# Reading a Helical Binder Against a Copia-like N-Terminal Domain, One Swap at a Time

Target, a Retrotransposon Copia-like N-terminal domain-containing protein from rosids (possibly one domain of it): MGRIISLDGSNYHIWKGKMQDLLYVKELHVPVFEEKKPEDKTEDQWKLLHRQVCGLIRQWVDDNVRNHIENETDARSLWLKLEQM
Starting binder, a 93-residue minibinder: GPAEIARATEALARRGVRELRRFIREFAPRAAPYGDPDLQALLRLARRRLARLERMLRDGTLPPDTVGFLYRSAHGVMISARRILAEVIAENQ

Predicted structure:
């Protein structure tokens, strides 16, 4: 779908809304917005989900932003880091 | 205390059910003409959240963390669905 844009440091507010929408559409929102693992997931499933979400978010940021988050494996930490930037 | 948490959790679950039912009733007909797969995905998620809360209320099993999660997820779905529908409507004007 052509709704998402890349985060470039000047468009965070718009990017945030579009990324949140994508996360809900793909059902990848839980590791971003919840601190606690859901009871119906194993630790390995939760860890994989975090990595999947981090990978998705990294696809939609510019190279200079990506350099600051390249090694993040925790989706919530990554999300909060982008918010602070 | 525990009794207060249980009452608040049930109230939150019932509020989630009311809000999701209203949302689905109003949203589904507005989304249907466009056949947009993202709108359909969000509607399915909203229906699953509703069914889960309804089941928990019927069963009387209302873990506060799970109800809180479902309520927050429901609100996120509704916010995103409304935003995407507005975009789809604008794209078809």
């Amino acid at each position: 779908m052509g709704r998402i844009i890349s985060l470039d440091g000047s468009n965070y507010h718009i990017w945030k809304g579009k990324m949140q929408d994508l996360l809900y559409v793909k059902e990848l929102h839980v590791p971003v917005f919840e601190e606690k693992k859901p009871e119906d997931k194993t630790e390995d499933q939760w860890k994989l989900l975090h990595r999947q979400v981090c990978g998705l978010i990294r696809q939609w940021v510019d190279d200079n932003v990506r350099n600051h988050i390249e090694n993040e494996t925790d989706a919530r930490s990554l999300w909060l880091k982008l918010e602070q930037m | 205390g525990p009794a207060e948490i249980a009452r608040a959790t049930e109230a939150l679950a019932r509020r989630g059910v009311r809000e999701l039912r209203r949302f689905i009733r109003e949203f589904a007909p507005r989304a249907a003409p466009y056949g947009d797969p993202d709108l359909q995905a969000l509607l399915r998620l909203a229906r699953r959240r509703l069914a889960r809360l309804e089941r928990m209320l019927r069963d009387g099993t209302l873990p506060p963390d799970t109800v809180g999660f479902l309520y927050r997820s429901a609100h996120g779905v509704m916010i995103s669905a409304r935003r995407i529908l507005a975009e789809v409507i604008a794209e078809n004007q």

Let's begin with the site. On the target, one helical stretch offers Gly17, Lys18, Gln20, Asp21, Tyr24, Val25, His29 and Val30. Around it, loops contribute Met1, Arg3, Glu27, Glu34, Lys36, Lys37, Glu39 and Asp40. So the surface is a patchwork: acidic spots at Asp21, Glu27, Glu34 and Glu39, basic ones at Arg3, Lys18, Lys36 and Lys37, and a greasier strip around Tyr24 and Val25.

The binder answers mostly with helices 2 and 3. On helix 2, Leu42 packs against target Tyr24 and Val25, while Arg48 pairs with target Glu27. On helix 3, Arg72 pairs with target Glu34, Arg83 with target Asp21, and Glu87 with target Arg3 and Lys18. Asp36, in the loop before helix 2, also reaches target Arg3.

Everything here, shapes and effects alike, comes from computer-predicted complexes judged at their interface; nothing has been measured. Each trial modifies the running best, which changes only when a variant is predicted to improve on it.

## Trial 1: Pro63Thr and Asp65Arg

Two swaps arrive together, Pro63Thr in the loop before helix 3 and Asp65Arg near the start of that helix. Together they are predicted to boost binding, and the pair becomes the running best. Before, Pro63 has no lasting contact with the target, and Asp65 forms a salt bridge with target Lys36. Afterwards, Thr63 hydrogen-bonds to target Glu39, as does the binder's own Thr66. Arg65 lies against target Lys36 and Glu39 and hydrogen-bonds to the backbone of target Lys37. A likely reason is that polar and positive groups suit acidic Glu39 better than proline and aspartate do. The trial cannot say which swap matters more.

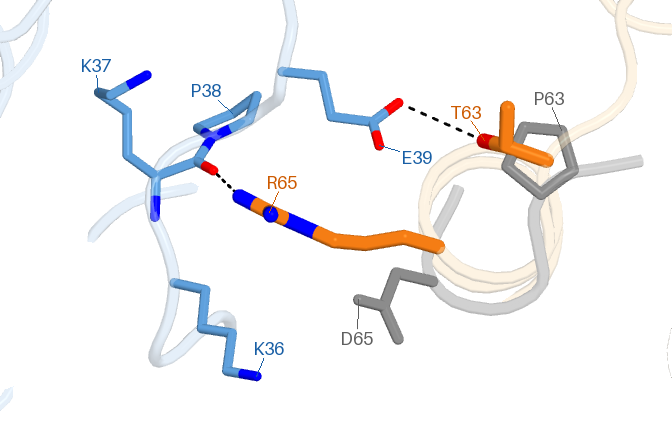
Close-up of Pro63Thr and Asp65Arg, with the old side chains in gray, the new ones in orange and target residues Lys36, Lys37, Pro38 and Glu39 in blue. Only one of the repeated predictions is pictured each time, with dashes for its possible hydrogen bonds; some don't hold up in repeat predictions, and the text doesn't count them.

## Trial 2: Leu45Pro

Next comes Leu45Pro, in helix 2. It is predicted to destabilize the complex, so the running best stays put. Leu45 rests on target Glu27, and Pro45 still does. Nearby, binder Arg49 even picks up a salt bridge with target Glu27, while Arg83, over on helix 3, loses its packing on target Gly17. The local contacts therefore don't account for the loss. Proline is a poor fit inside a helix, so strain in helix 2 is a plausible cause.

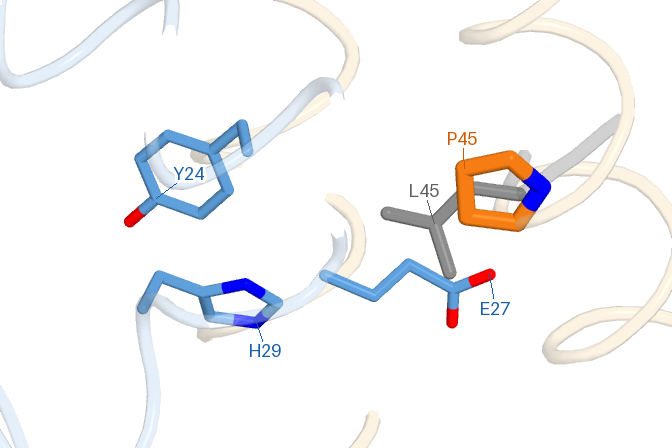
Close-up of Leu45Pro, with target residues Tyr24, Glu27 and His29.

## Trial 3: Ile84Arg

Now to helix 3, with Ile84Arg. This swap is predicted to destabilize the complex severely, and it is not kept. In the running best, Ile84 packs against target Asp21. With arginine there, the prediction no longer settles on a dependable arrangement of the two proteins, so there are no new contacts to interpret. Charge alone would not forecast this, since arginine and aspartate attract. Perhaps the longer, charged side chain simply doesn't suit a place filled by compact, greasy isoleucine.

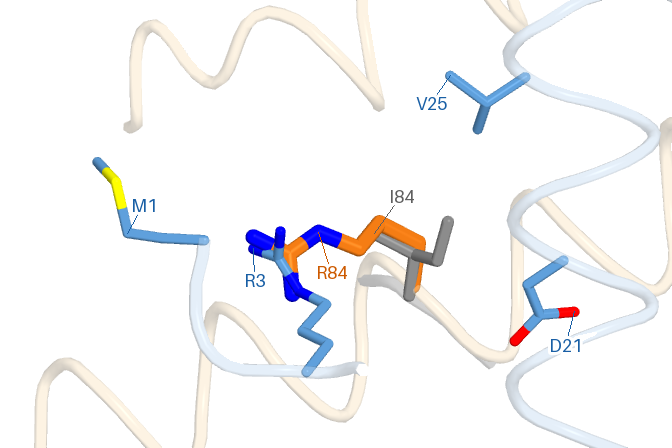
Close-up of Ile84Arg, the variant laid onto the earlier design's pose, with target residues Met1, Arg3, Asp21 and Val25.

## Trial 4: Arg65Glu

Back to position 65, where Arg65Glu reverses the charge brought in earlier. Predicted binding is essentially unchanged, and the running best keeps its arginine. Arg65 touches target Lys36 and Glu39 and hydrogen-bonds to the backbone of target Lys37; Glu65 holds none of these reliably. Binder Thr66 also lets go of target Glu39. Losing all that at no predicted cost suggests these contacts carry little weight. It also cautions us against crediting Arg65 for the gain in the first trial.

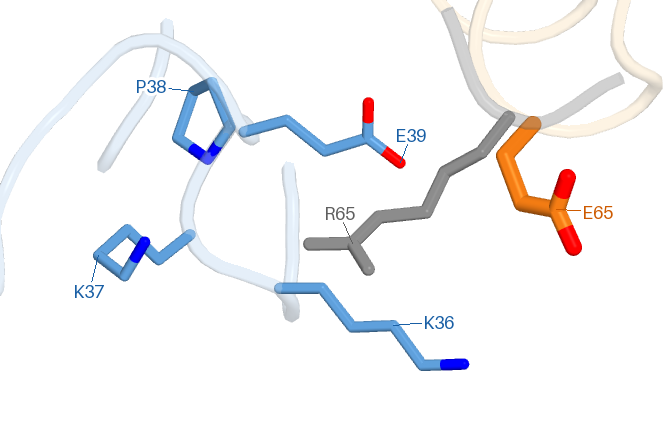
Close-up of Arg65Glu, with target residues Lys36, Lys37, Pro38 and Glu39.

## Trial 5: Arg83Leu

Further along helix 3 sits Arg83, and here the swap is Arg83Leu. It is predicted to diminish binding drastically, and the running best stands. Arg83 packs on target Gly17 and Asp21 and forms a salt bridge with Asp21. Once leucine replaces it, the modelled complex loses its definition, and no contact can be trusted. The simplest inference is charge: leucine has nothing positive to offer target Asp21.

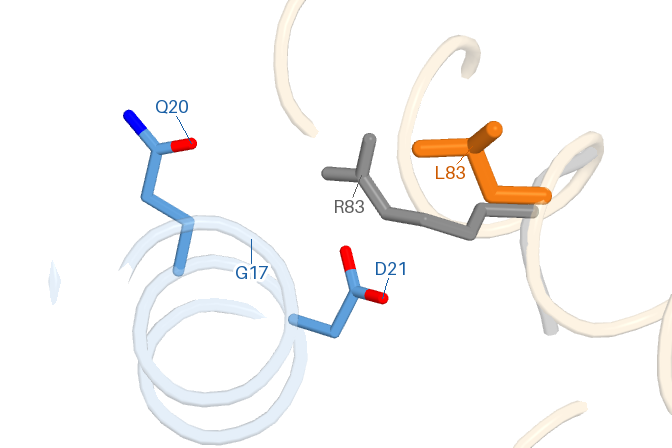
Close-up of Arg83Leu, the variant laid onto the earlier design's pose, with target residues Gly17, Gln20 and Asp21.

## Trial 6: Ser73His and Gly76Val

Two neighbours in helix 3 change at once, Ser73His and Gly76Val. The pair is predicted to destabilize the complex and is dropped. What's striking is how good the contacts look. Ser73 makes a hydrogen bond to target His29, whereas His73 bonds to target Tyr24 and Glu34 and packs on both, and on His29 too. Gly76 only grazes target Tyr24; Val76 packs on it and on target Gln20. At the edges, Arg65 gains a salt bridge with target Glu39 but loses its packing there, Thr66 loses its bond to the same residue, and Arg83 loses its packing on target Gly17. Crowding from two larger side chains is possible, but the contacts don't settle it, nor do they separate the swaps.

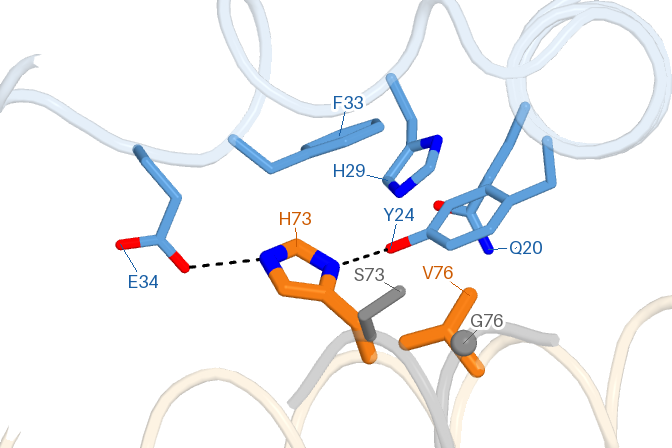
Close-up of Ser73His and Gly76Val, with target residues Gln20, Tyr24, His29, Phe33 and Glu34.

## Trial 7: Asp38Asn

At the start of helix 2, Asp38Asn removes a negative charge while barely altering size. The predicted effect is neutral, and the running best keeps aspartate. Asp38 forms a salt bridge with target Arg3 and packs on target Val25; Asn38 retains only the packing. Target Arg3 has other acidic partners on this binder, such as Asp36, which may be why one fewer goes unnoticed.

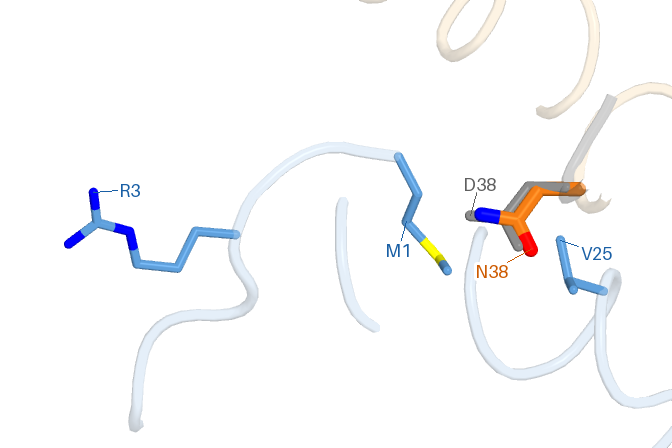
Close-up of Asp38Asn, with target residues Met1, Arg3 and Val25.

## Trial 8: Thr63Asn and Arg72Tyr

This trial joins Thr63Asn, in the loop, to Arg72Tyr, in helix 3. Together they are predicted to destabilize the complex severely, and neither is carried forward. Beforehand, Thr63 hydrogen-bonds to target Glu39 and Arg72 forms a salt bridge with target Glu34. Afterwards the model gives no reliable placement, so both new side chains go unread. Tyrosine cannot supply the positive charge that Glu34 was paired with, which makes Arg72Tyr a reasonable suspect, but the trial doesn't isolate it.

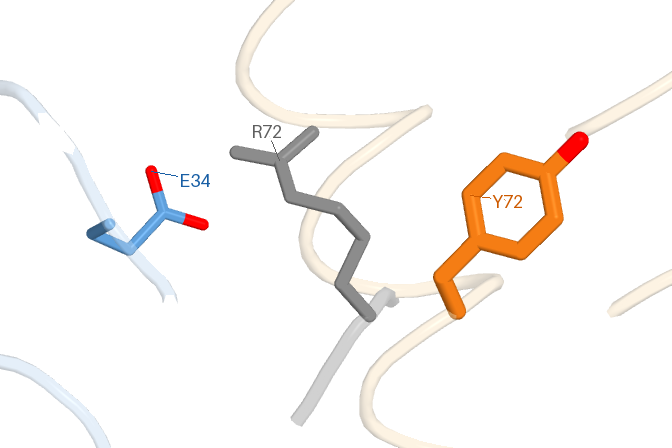
Close-up of Arg72Tyr, with target residue Glu34.

## Trial 9: Leu45His

We return to position 45, this time with Leu45His. The swap is predicted to stabilize the complex, and His45 joins the running best. Leu45 could only pack on target Glu27. His45 packs there and on target Val25, hydrogen-bonds to Glu27, and adds a hydrogen bond to the backbone of Val25. Binder Arg49 now forms a salt bridge with Glu27 as well. Elsewhere, Phe69 shifts its packing from target Val30 to Lys36 and Lys37, and Val77 loosens from target Tyr24. The likely benefit is polarity: histidine can hydrogen-bond to an acidic neighbour, and leucine cannot.

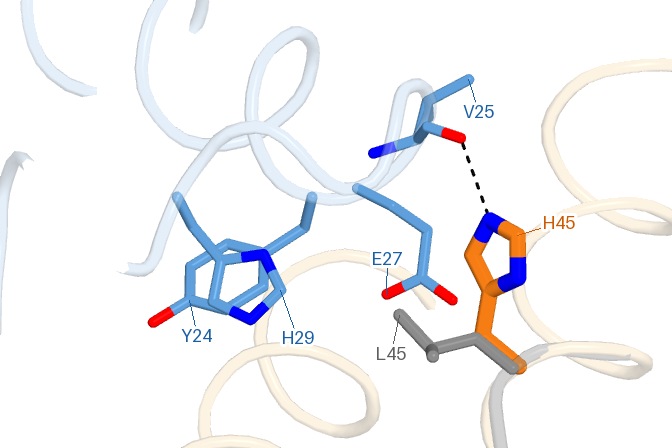
Close-up of Leu45His, with target residues Tyr24, Val25, Glu27 and His29.

## Trial 10: Thr63Arg

In the loop before helix 3, Thr63Arg puts a long, positive side chain where a small polar one sits. Predicted binding holds level, and threonine remains in the running best. Thr63 hydrogen-bonds to target Glu39; Arg63 packs on that same residue and forms a salt bridge with it. One favourable contact seems to stand in for another, so a stronger-looking charge pairing brings no predicted gain here.

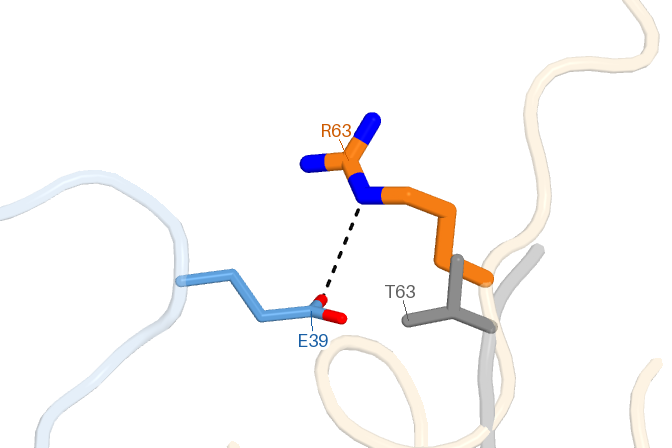
Close-up of Thr63Arg, with target residue Glu39.

## Trial 11: Arg72Lys and Arg83Leu

Helix 3 takes two swaps, Arg72Lys and Arg83Leu. The combination is predicted to diminish binding drastically, and the running best is untouched. It had Arg72 paired with target Glu34 and Arg83 paired with target Asp21. In the variant, neither replacement can be located with confidence. Arg83Leu was just as damaging on its own earlier, so losing the charge opposite Asp21 could explain the result. Whether lysine, still positive, would serve at position 72 remains open.

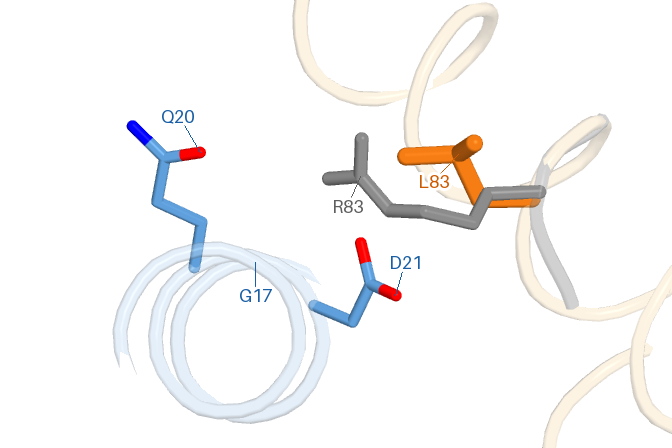
Close-up of Arg83Leu, the variant laid onto the earlier design's pose, with target residues Gly17, Gln20 and Asp21.

## Trial 12: Val77Tyr

Midway along helix 3, Val77Tyr trades a small greasy side chain for a large aromatic one. It is predicted to boost binding, and Tyr77 enters the running best. Val77 has only marginal contact with target Tyr24. Tyr77 packs on both Tyr24 and His29 of the target and hydrogen-bonds to target Glu27. Around it, Ser73 now packs on His29 and Thr63 on target Glu39, though Arg65 ends up near the like charge of target Lys36. The inference is that a broad aromatic ring with a polar end suits this aromatic patch beside an acid.

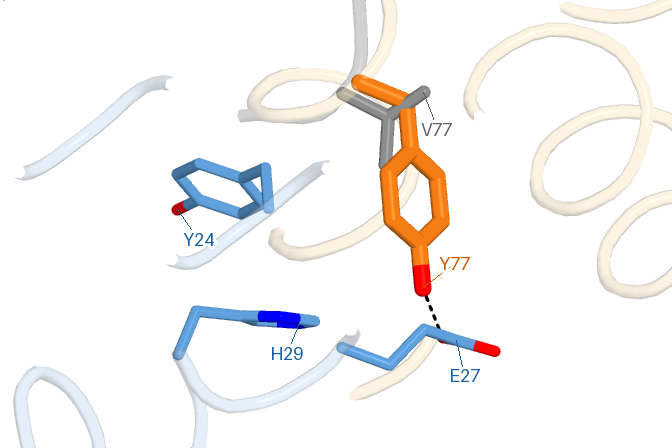
Close-up of Val77Tyr, with target residues Tyr24, Glu27 and His29.

## Trial 13: Arg83Tyr

If tyrosine suits one place on helix 3, what about another? Arg83Tyr is predicted to destabilize the complex severely, and Arg83 stays. In the running best, that arginine packs on target Asp21, forms a salt bridge with it, and hydrogen-bonds to the backbone of target Gly17. With tyrosine, the predicted assembly becomes too uncertain to interpret. Tyrosine has size and polarity but no positive charge for Asp21, in keeping with what leucine showed.

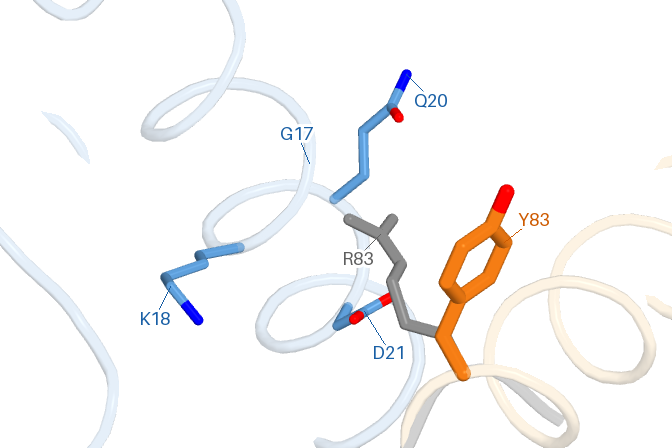
Close-up of Arg83Tyr, the variant laid onto the earlier design's pose, with target residues Gly17, Lys18, Gln20 and Asp21.

## Trial 14: Arg82Glu

One residue back, Arg82Glu reverses a charge. Predicted binding barely moves, and the running best keeps Arg82. Neither side chain has a lasting contact with the target, which fits the quiet result. The small changes lie elsewhere: Tyr77 gains packing on target Glu27, and Arg83 loses its hydrogen bond to the backbone of target Gly17.

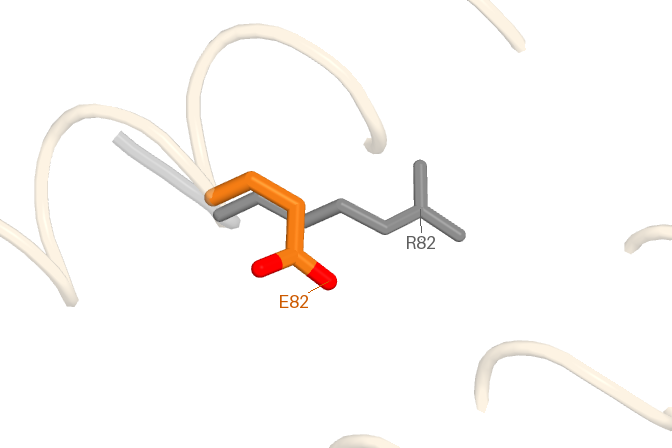
Close-up of Arg82Glu, with no target residue close enough to be drawn.

## Trial 15: Gly76Val and Arg83Thr

Here Gly76Val comes back, now alongside Arg83Thr. The two are predicted to diminish binding drastically, and both are set aside. Gly76 makes only faint contact with target Tyr24, while Arg83 holds target Asp21 and the backbone of Gly17. The variant yields no trustworthy interface. Threonine is short and uncharged, so the missing partner for Asp21 is again a likely cause, although valine's share can't be separated out.

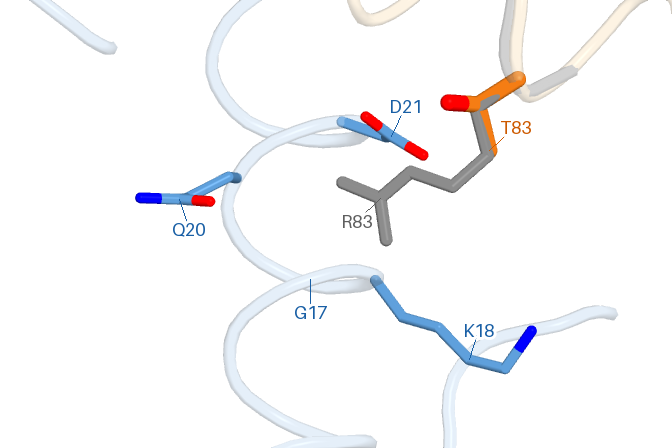
Close-up of Arg83Thr, the variant laid onto the earlier design's pose, with target residues Gly17, Lys18, Gln20 and Asp21.

## Trial 16: Asp38Asn, revisited

Asp38Asn gets a second hearing, now with His45 and Tyr77 in place. Once more the swap is predicted to be neutral, and Asp38 remains. In this setting Asp38 hydrogen-bonds to the backbone of target Met1 and packs on target Val25; Asn38 keeps the packing alone. Binder Glu87 takes up a bond to the Met1 backbone, and both Glu87 and Ile84 pack on Met1, while Arg83 gives up its bond to the Gly17 backbone. These gains and losses may roughly cancel.

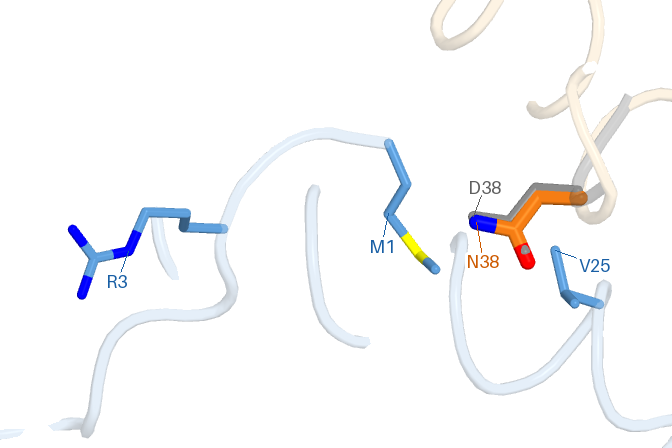
Close-up of Asp38Asn, with target residues Met1, Arg3 and Val25.

## Trial 17: His45Asp and Arg49His

Finally, helix 2 receives His45Asp and Arg49His together. The pair is predicted to destabilize the complex severely, and the running best survives intact. There, His45 hydrogen-bonds to target Glu27 and to the backbone of target Val25, and Arg49 forms a salt bridge with Glu27. In the variant, neither new side chain has a position worth reading. Placing an aspartate near acidic Glu27 while removing an arginine probably invites repulsion, but the two effects remain entangled.

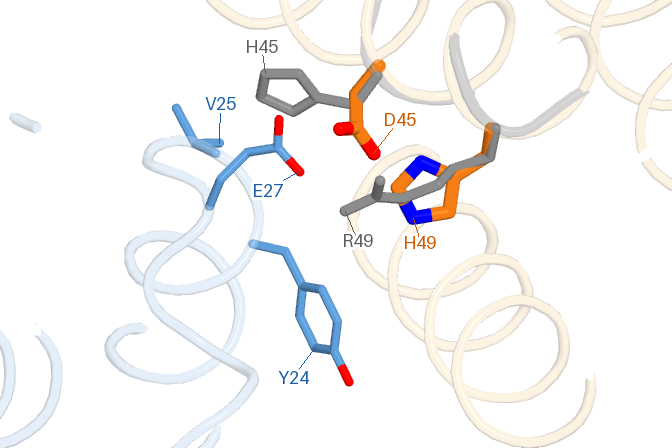
Close-up of His45Asp and Arg49His, the variant laid onto the earlier design's pose, with target residues Tyr24, Val25 and Glu27.

## The design that stands

The overall best carries Leu45His, Pro63Thr, Asp65Arg and Val77Tyr, and is predicted to bind far more strongly than the starting design.

Final binder: GPAEIARATEALARRGVRELRRFIREFAPRAAPYGDPDLQALLRHARRRLARLERMLRDGTLTPRTVGFLYRSAHGYMISARRILAEVIAENQ

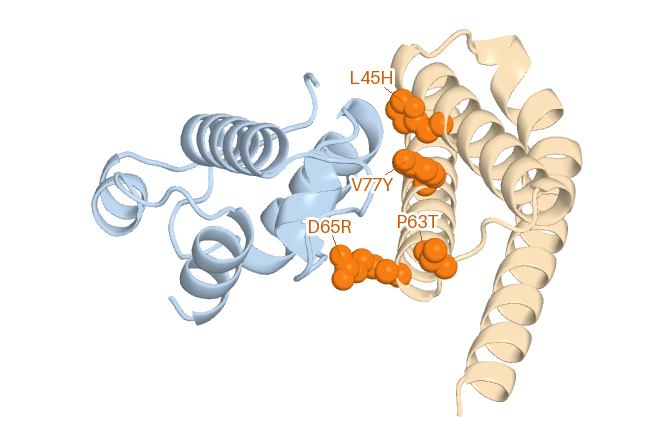
The whole final complex, with the target in pale blue, the binder in pale orange and the side chains that differ from the start as orange spheres.

## What this target wants from a binder

The predictions favor, above all, an arginine at position 83, facing target Asp21. Leucine alone and tyrosine alone both fail badly there, and threonine fails in company. Avoid uncharged replacements.

Around target Glu27, they favor side chains that can hydrogen-bond or carry positive charge. Histidine at 45 improves on leucine, and tyrosine at 77 improves on valine while also covering target Tyr24 and His29. Arg48 and Arg49 pair with Glu27 too, though neither is tested alone. Avoid proline at 45, and be wary of acid there.

At 84, keep the compact, greasy isoleucine rather than arginine. At 72, arginine pairs with target Glu34 and looks worth keeping, but its swaps were only tried alongside others. The same doubt covers bulk at 73 and 76, where the one trial that changed both came out worse despite richer contacts.

Some positions are forgiving. Threonine and arginine serve equally at 63, beside target Glu39; arginine and glutamate do at 65, aspartate and asparagine at 38, and arginine and glutamate at 82, which points at nothing on the target.

The broader lesson is to match charge and shape at the few places that matter, and not to assume that more contacts mean stronger predicted binding.